# Nanobody substitutions against NifZ

The target is the nitrogen fixation protein NifZ from Gammaproteobacteria.

Target sequence: MLIDTLAPGDIIYAADDIVNDGSLPGLPDDALIAEKDRRGVIINTGHLEENPDKVLVLVRFETGVAAGELGPAVACWPDELYIPMDNMN

Starting nanobody, numbered sequentially rather than by an antibody scheme: QVQLVESGGGLVQPGGSLRLSCAASGFTVGSSMMTWVRQAPGKGPEWIAVIFEDGSILRTDSTKGRFTISRDNAKNTLYLQMTSLKPEDTALYYCAKLHYSRRRRAYRGPGTQVTVSS

Structure prediction before any mutation:
């Protein structure tokens, strides 16, 4: 995944169901945070300076209620996400 | 056995500051990916900030730079410095130890209450 090309405001999608690993309070463990293919917006990204492949992506997924309405920020791993274009090297 | 205990919450007026602490045992904070999350009344939980093993930081946009995550490796303690507090920052604040895989269960403390009210 070309995570170093992703920027705040970019569109991204859930590659599979994303569930609570226990880090989010107020939701049962394994509760659905975002269903597969849910559209979201990148809020920010971060990585280890010594290993840029160790990346975390902060995403707000669309709620599906109002057009363009975004939910709370959720930390995601690159393998949980896919980009809208398959034009990458 | 992993334990996390948050402290430092309380009642504060708008515009005020607080520093939250998260005392850790059973693992080394300085070699772990650590985060602060919050749960406001009537809202979904929200990731606030992450500090990576090498000290690099990732922050959410909603706090607009008013909150800074840090750590003291000698004390094995994580911190959240909060400034310019607003009523919408009222929430339970939790620290958590993360893994680079959602398949591994995160460890989260019991939380500390922050209330911002005039």
């Amino acid at each position: 995944m070309l995570i170093d090309t992703l920027a705040p405001g970019d569109i991204i999608y859930a590659a599979d169901d994303i569930v609570n690993d226990g880090s989010l309070p107020g939701l049962p463990d394994d509760a659905l945070i975002a269903e597969k293919d849910r559209r979201g917006v990148i809020i920010n990204t971060g990585h280890l300076e010594e290993n840029p492949d160790k990346v975390l992506v902060l995403v707000r997924f669309e709620t599906g209620v109002a057009a363009g309405e975004l939910g709370p920020a959720v930390a995601c791993w690159p393998d949980e996400l896919y980009i809208p274009m398959d034009n990458m090297n | 056995q992993v334990q996390l205990v948050e402290s430092g919450g309380g009642l504060v007026q708008p515009g005020g500051s607080l520093r939250l602490s998260c005392a850790a045992s059973g693992f080394t904070v300085g070699s772990s990916m650590m985060t602060w999350v919050r749960q406001a009344p009537g809202k979904g939980p929200e990731w606030i900030a992450v500090i990576f093993e090498d000290g690099s930081i990732l922050r959410t946009d909603s706090t607009k730079g008013r909150f800074t995550i840090s750590r003291d490796n000698a004390k094995n303690t994580l911190y959240l410095q909060m400034t310019s507090l607003k009523p919408e920052d009222t929430a339970l604040y939790y620290c958590a130890k993360l893994h680079y895989s959602r398949r591994r269960r995160a460890y989260r403390g019991p939380g500390t209450q922050v209330t911002v009210s005039s």

All structures and outcomes here are computed predictions, and none has been checked by experiment.

## Y100W

The starting design is our first template. Its Y100, in CDR3, rests against target K54 and W77, and becomes tryptophan. The predicted interaction gains strength over the template, and this mutant takes its place.

W100 lies against target L48, K54 and V55, with a backbone hydrogen bond to W77. The larger ring probably helps by covering more nonpolar surface.

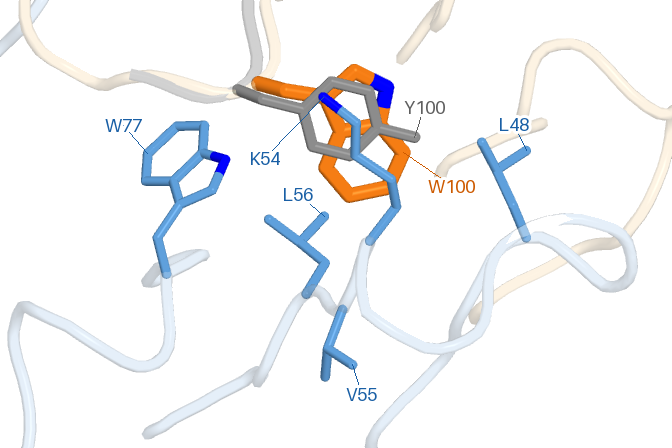
Y100W, with the old side chain gray, the new one orange, and target L48, K54, V55, L56 and W77 blue. The close-ups each come from a single predicted structure, whose polar contacts are dashed; the discussion ignores those that don't recur across predictions.

## L98V, S101K and R102K

In CDR3, L98 grazes target D21 and S23, and S101 grazes W77. R102 contacts target I18, D21 and W77, hydrogen-bonds to the A75 backbone and forms a salt bridge with E80. The computed binding call for L98V, S101K and R102K together is a large loss, so the template stands.

The mutant has no reliable placement on NifZ. Lysine keeps the charge of R102 but not its hydrogen-bonding geometry, a plausible cause, although any of these substitutions could contribute.

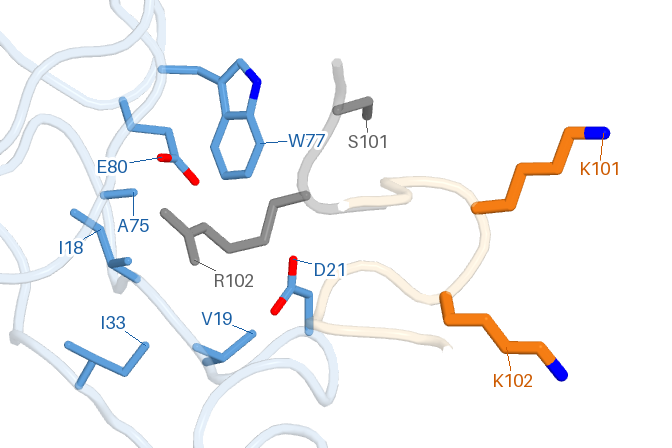
R102K and S101K laid onto the template's pose, near target I18, D21, A75, W77 and E80.

## F52Y

F52Y adds a hydroxyl to a CDR2 ring that sits on target G46, L48 and L56. The substitution is predicted to reduce binding sharply and is dropped.

No convincing complex emerges. I suspect this nonpolar patch has neither room nor a hydrogen-bond partner for the hydroxyl.

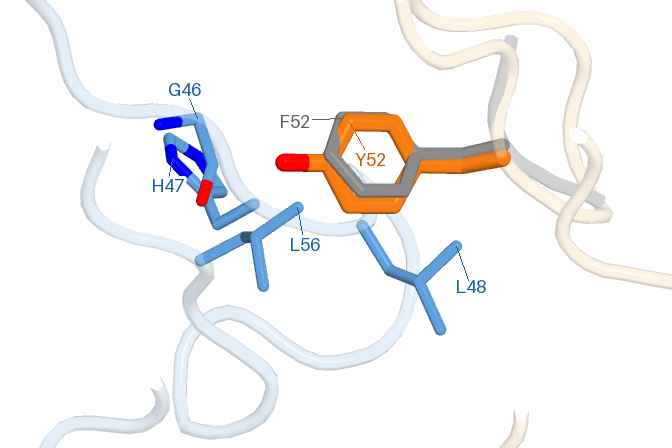
F52Y beside target G46, H47, L48 and L56.

## R104E

R104E reverses the charge of a CDR3 residue that only brushes target D21. The modelled interaction keeps about the strength of the template, which stays as it is.

E104 brushes D21 just as lightly, so the position seems too peripheral for its charge to matter much.

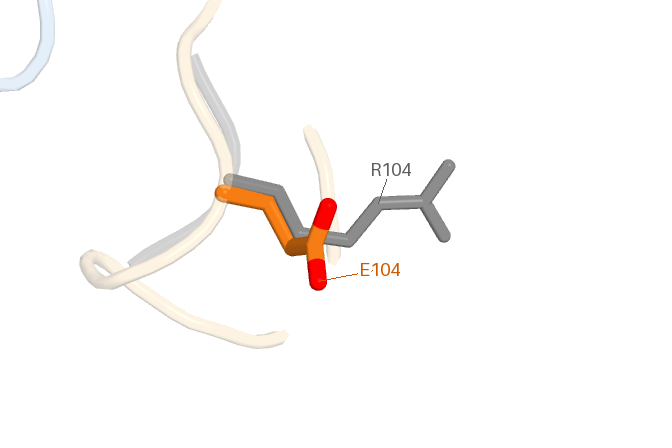
R104E, with no target residue near enough to draw.

## R105G

R105G removes a CDR3 side chain that forms salt bridges with target D29 and D30, touches D21 and hydrogen-bonds to the N20 backbone. The predicted binding call is a large loss, and R105 stays.

The mutant cannot be placed with confidence. Losing a positive charge beside this acidic patch could be responsible, as could a loop made more flexible by glycine.

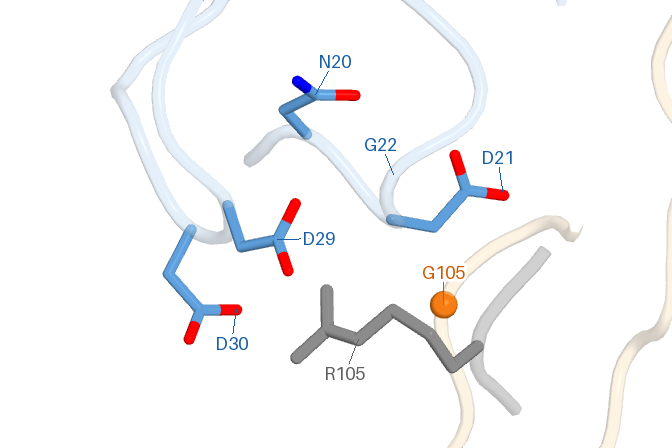
R105G laid onto the template's pose, with target N20, D21, G22, D29 and D30.

## W100S

W100S puts a small polar residue where the indole covers target L48, K54 and V55. Its expected effect is to reduce binding, so the template keeps tryptophan.

S100 makes only a glancing contact with target W77. Serine is presumably too short to reach the nonpolar patch.

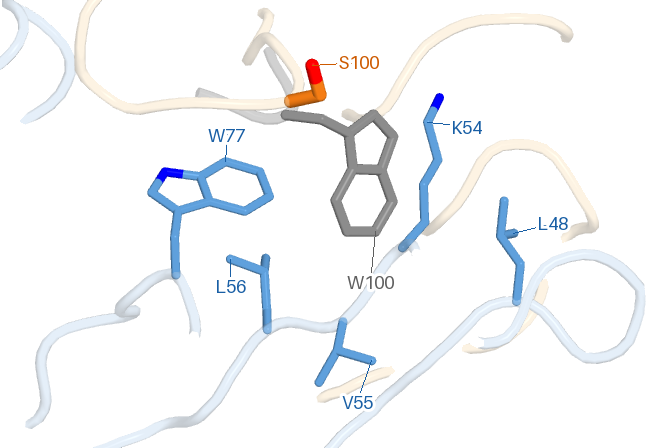
W100S with target L48, K54, V55, L56 and W77.

## L58F

Binder L58, in CDR2, lies across target N44, T45, G46 and L56, and becomes phenylalanine. The predicted interaction loses strength against the template, and leucine is retained.

The ring reaches the target's own L58 but leaves N44. Binder W47 loses its backbone hydrogen bond with target A73, binder E46 leaves target P72, and binder D54 approaches the like charge of target E50. The extra bulk appears to shift how the nanobody sits.

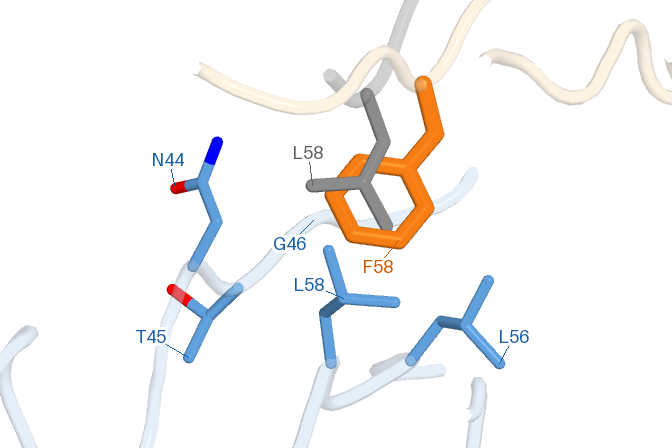
Binder L58F against target N44, T45, G46, L56 and L58.

## M33V

M33V shortens a CDR1 side chain that just reaches target L56. The computed binding call is a loss, and the substitution is discarded.

V33 has no persistent contact with NifZ, and binder D54 again moves near target E50. Methionine may help seat the neighbouring loops, since its faint direct contact hardly explains the result.

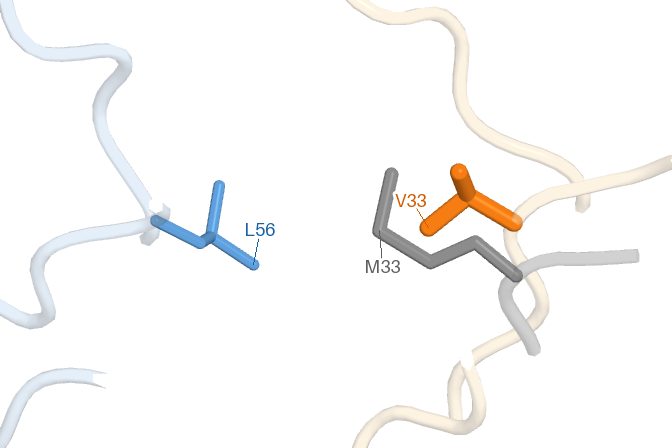
M33V near target L56.

## F52R, R59I and S101H

Binder F52 covers target G46, L48 and L56, the R59 backbone hydrogen-bonds to target N44, and S101 skims target W77. Combining F52R, R59I and S101H is predicted to reduce binding greatly, leaving the template unchanged.

There is no dependable pose to inspect. A charge on the nonpolar patch under F52 is my first suspect, but this mutant cannot separate the substitutions.

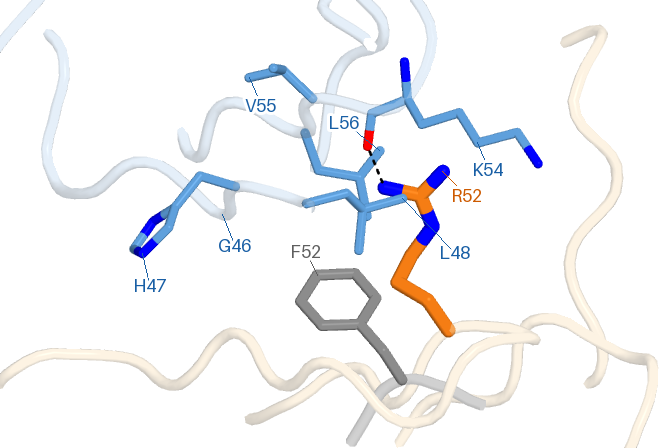
F52R with target G46, H47, L48, K54, V55 and L56.

## D54Y

D54, in CDR2, touches target L48 and hydrogen-bonds to the E49 backbone. With tyrosine in its place, the modelled interaction is weaker than the template's, and the mutant is set aside.

Y54 gives up those contacts and leans on target E50. The ring is probably too long to take up the short aspartate's backbone interaction.

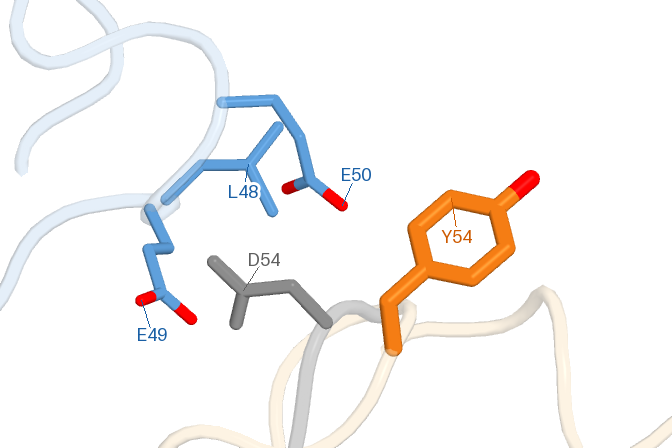
D54Y beside target L48, E49 and E50.

## D54N

D54N keeps the size of the side chain that meets target L48 and the E49 backbone, but removes its charge. The predicted binding call is a loss, so D54 remains.

N54 still touches L48 but hydrogen-bonds to target E50 instead, while binder F52 loses contact with L48. Both replacements at 54 forfeit the E49 backbone bond, which suggests that it matters more than removing a charge near acidic neighbours.

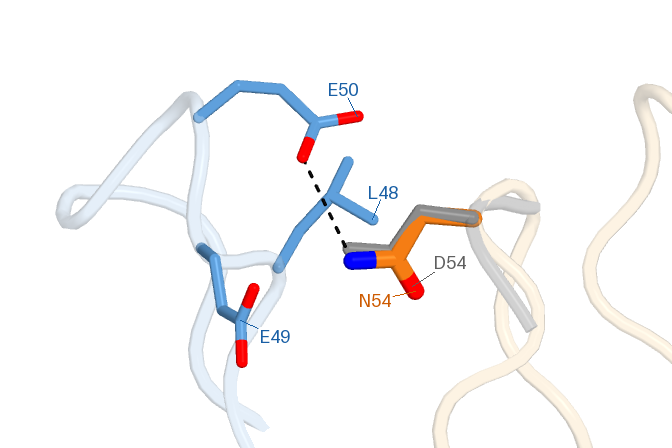
D54N beside target L48, E49 and E50.

## R59M

R59M changes a CDR2 residue whose backbone hydrogen-bonds to target N44. It does essentially nothing to predicted binding and is not carried forward.

M59 makes the same bond. A main-chain contact plausibly works as well with either side chain.

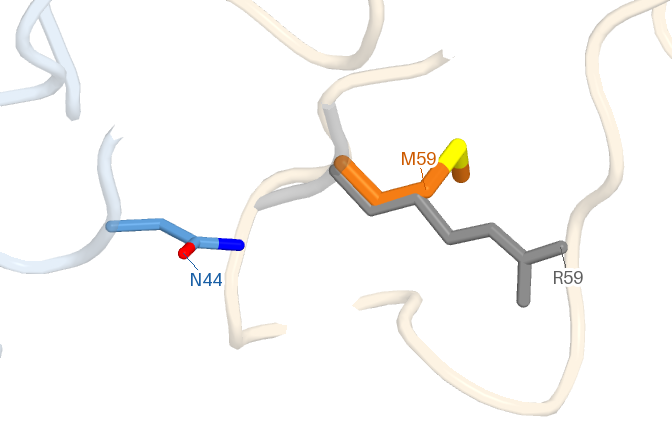
R59M next to target N44.

## L98I

L98I moves the branch point of a CDR3 side chain in light contact with target D21 and S23. The computed interaction gains strength, and this mutant becomes the template, carrying Y100W with it.

I98 touches the same residues just as lightly, but binder R102 now also rests on target V19. The β-branched residue may favor a useful loop shape; its own contacts do not explain the gain.

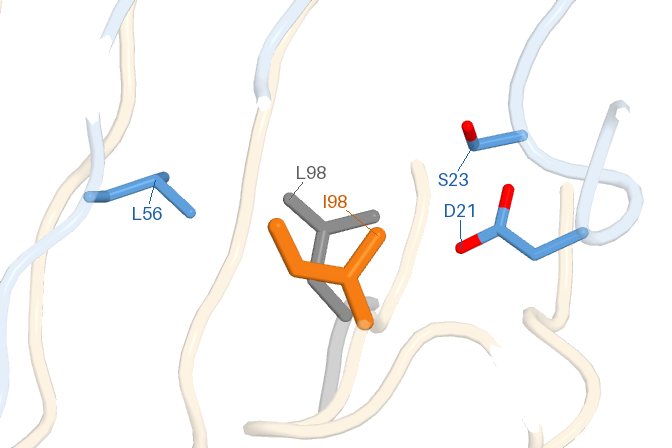
L98I with target D21, S23 and L56.

## M33I, S56N and W100Y

In this template, M33 grazes target L56 and W77, S56 in CDR2 grazes H47 and E49, and W100 covers L48, K54 and V55. The predicted binding call for M33I, S56N and W100Y together is a loss, so the template stands.

I33 contacts target W77, and N56 hydrogen-bonds to the target H47 backbone. Y100 contacts K54 and W77 and keeps its backbone bond, but leaves L48 and V55, while binder R102 loses its packing against V19 and W77. Undoing the tryptophan is a likely cause given the first mutant, though it is not isolated here.

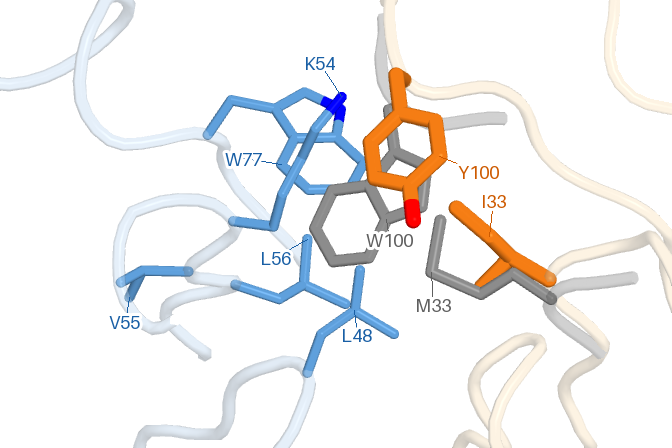
W100Y and M33I with target L48, K54, V55, L56 and W77.

## R102H

Binder R102 now lies against target I18, V19, D21 and W77, hydrogen-bonds to the V19 and A75 backbones and pairs with E80. Substituting histidine is expected to reduce binding severely, and arginine stays.

No trustworthy pose results. Histidine is shorter and mostly neutral, so it probably cannot engage the backbone groups and E80 together.

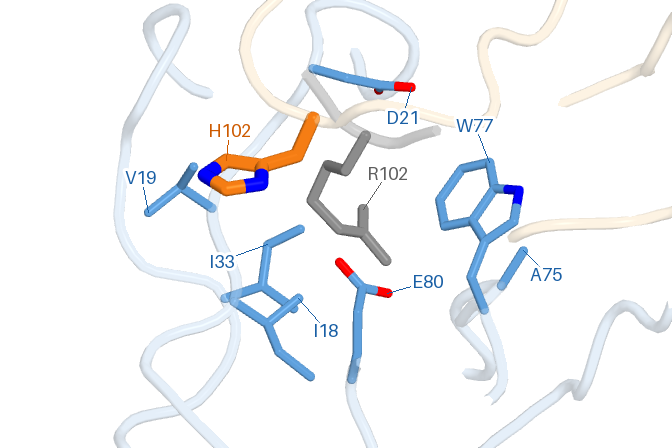
R102H laid onto the template's pose, among target I18, V19, D21, A75, W77 and E80.

## W100S

Serine again replaces the tryptophan over target L48, K54 and V55, now in the template carrying I98. The modelled interaction loses a great deal of strength, and the mutant is dropped.

S100 touches target W77 and keeps the backbone bond to it, and binder M33 also settles against W77. However, binder F52 loses its packing on target G46, D54 its packing on L48, and D61 its salt bridge with R60. The indole seems to steady the interface well beyond its own patch.

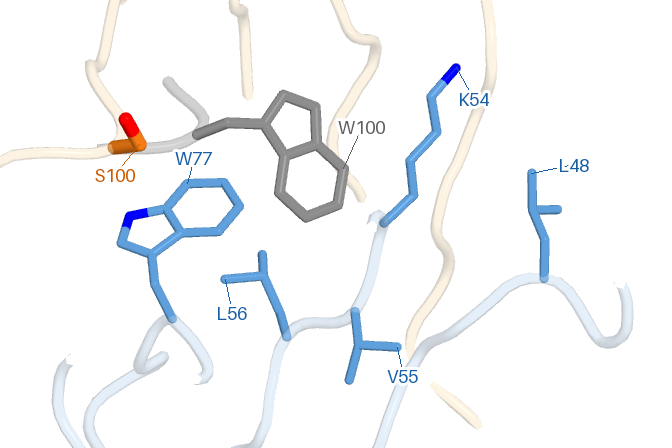
W100S with target L48, K54, V55, L56 and W77.

## L58E

L58E introduces a carboxylate where the binder's leucine covers target N44, T45, G46, L56 and L58. The computed binding call is a large loss, so leucine is kept.

The mutant finds no well-defined position on the target. Burying a charge against these uncharged strand residues would likely be costly.

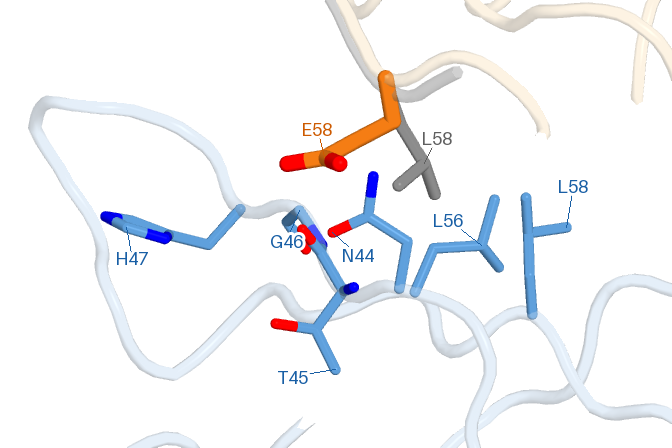
Binder L58E laid onto the template's pose, over target N44, T45, G46, H47, L56 and L58.

## V50A, S56N and R104E

In CDR2, V50 rests on target L56 and S56 skims H47 and E49, while R104 in CDR3 brushes target D21. Together, V50A, S56N and R104E are predicted to improve binding, and all three enter the template.

A50 makes no lasting target contact, N56 hydrogen-bonds to the H47 backbone, and E104 still only brushes D21. Binder W100 gains contact with target L56 and R108 with L24, while binder L58 loses its packing on G46 and R102 on V19.

The new hydrogen bond may help, and alanine may leave room for W100. Neither can claim the credit: V50A is never tried alone, and S56N also appears in a mutant predicted to bind more weakly. R104E alone makes little difference on an earlier template.

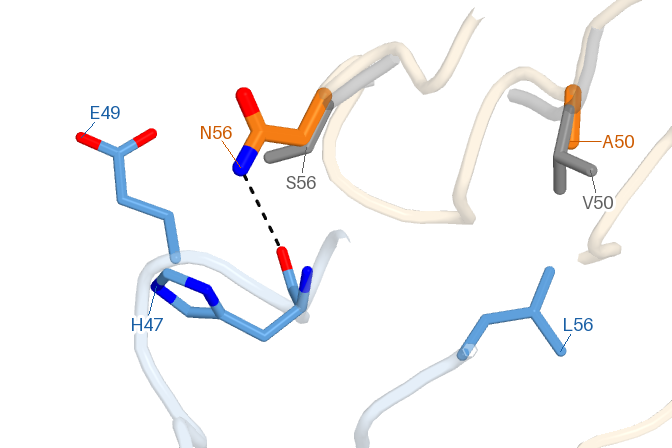
S56N and V50A with target H47, E49 and L56.

## R102S

R102S puts serine in place of the CDR3 arginine that contacts target I18, D21 and W77, hydrogen-bonds to the V19 and A75 backbones and forms a salt bridge with E80. The predicted interaction is far weaker than the template's, so R102 is retained.

The model leaves this mutant's position on NifZ uncertain. A short, uncharged serine is unlikely to reach those partners. Together with the histidine mutant, this suggests that the site calls for arginine's length and its charged, hydrogen-bonding tip.

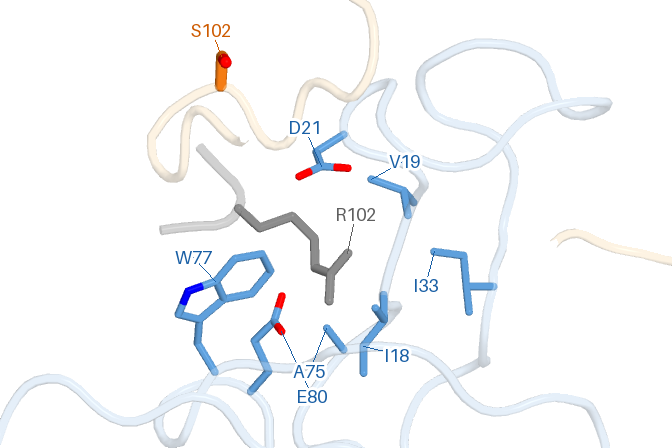
R102S laid onto the template's pose, with target I18, V19, D21, A75, W77 and E80.

## The final design

The best design carries V50A, S56N, L98I, Y100W and R104E. It is predicted to bind far better than the starting nanobody, with moderate confidence in the modelled interface.

Final sequence: QVQLVESGGGLVQPGGSLRLSCAASGFTVGSSMMTWVRQAPGKGPEWIAAIFEDGNILRTDSTKGRFTISRDNAKNTLYLQMTSLKPEDTALYYCAKIHWSRRERAYRGPGTQVTVSS

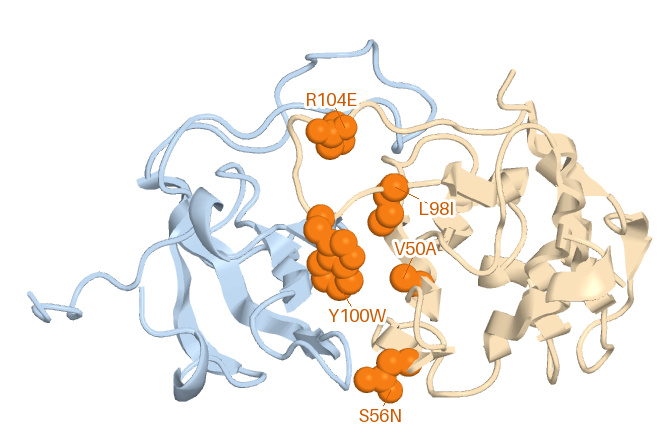
The whole final complex, with NifZ pale blue, the nanobody pale orange and the side chains that differ from the start as orange spheres.

## What NifZ wants from a binder

The predictions favor well-fitted nonpolar side chains over the target surface around G46, L48, V55 and L56: tryptophan at binder position 100, phenylalanine at 52 and leucine at 58. Avoid shrinking 100, adding even a hydroxyl at 52, or putting a ring or an acid at 58.

Around that patch they favor polar groups that reach the target's backbone and acidic side chains. Arginine at 102 engages target V19, A75 and E80, and every mutant lacking it fares far worse. Aspartate suits 54, where it bonds to the target E49 backbone, and asparagine at 56 may help through target H47. Isoleucine is preferred to leucine at 98. R105G and M33V are best avoided, although neither position is among the final design's main contacts.

The framework is never varied, but it supplies much of the modelled interface. Binder V37, Q39, P45, Y94 and R108 gather around target P25, W47 bonds to the target A73 backbone, and E46 and D61 pair with target R60. The predictions leave most freedom where the side chain does little: position 59 accepts methionine, 104 accepts a charge reversal, and 50 accepts alanine, at least alongside S56N and R104E.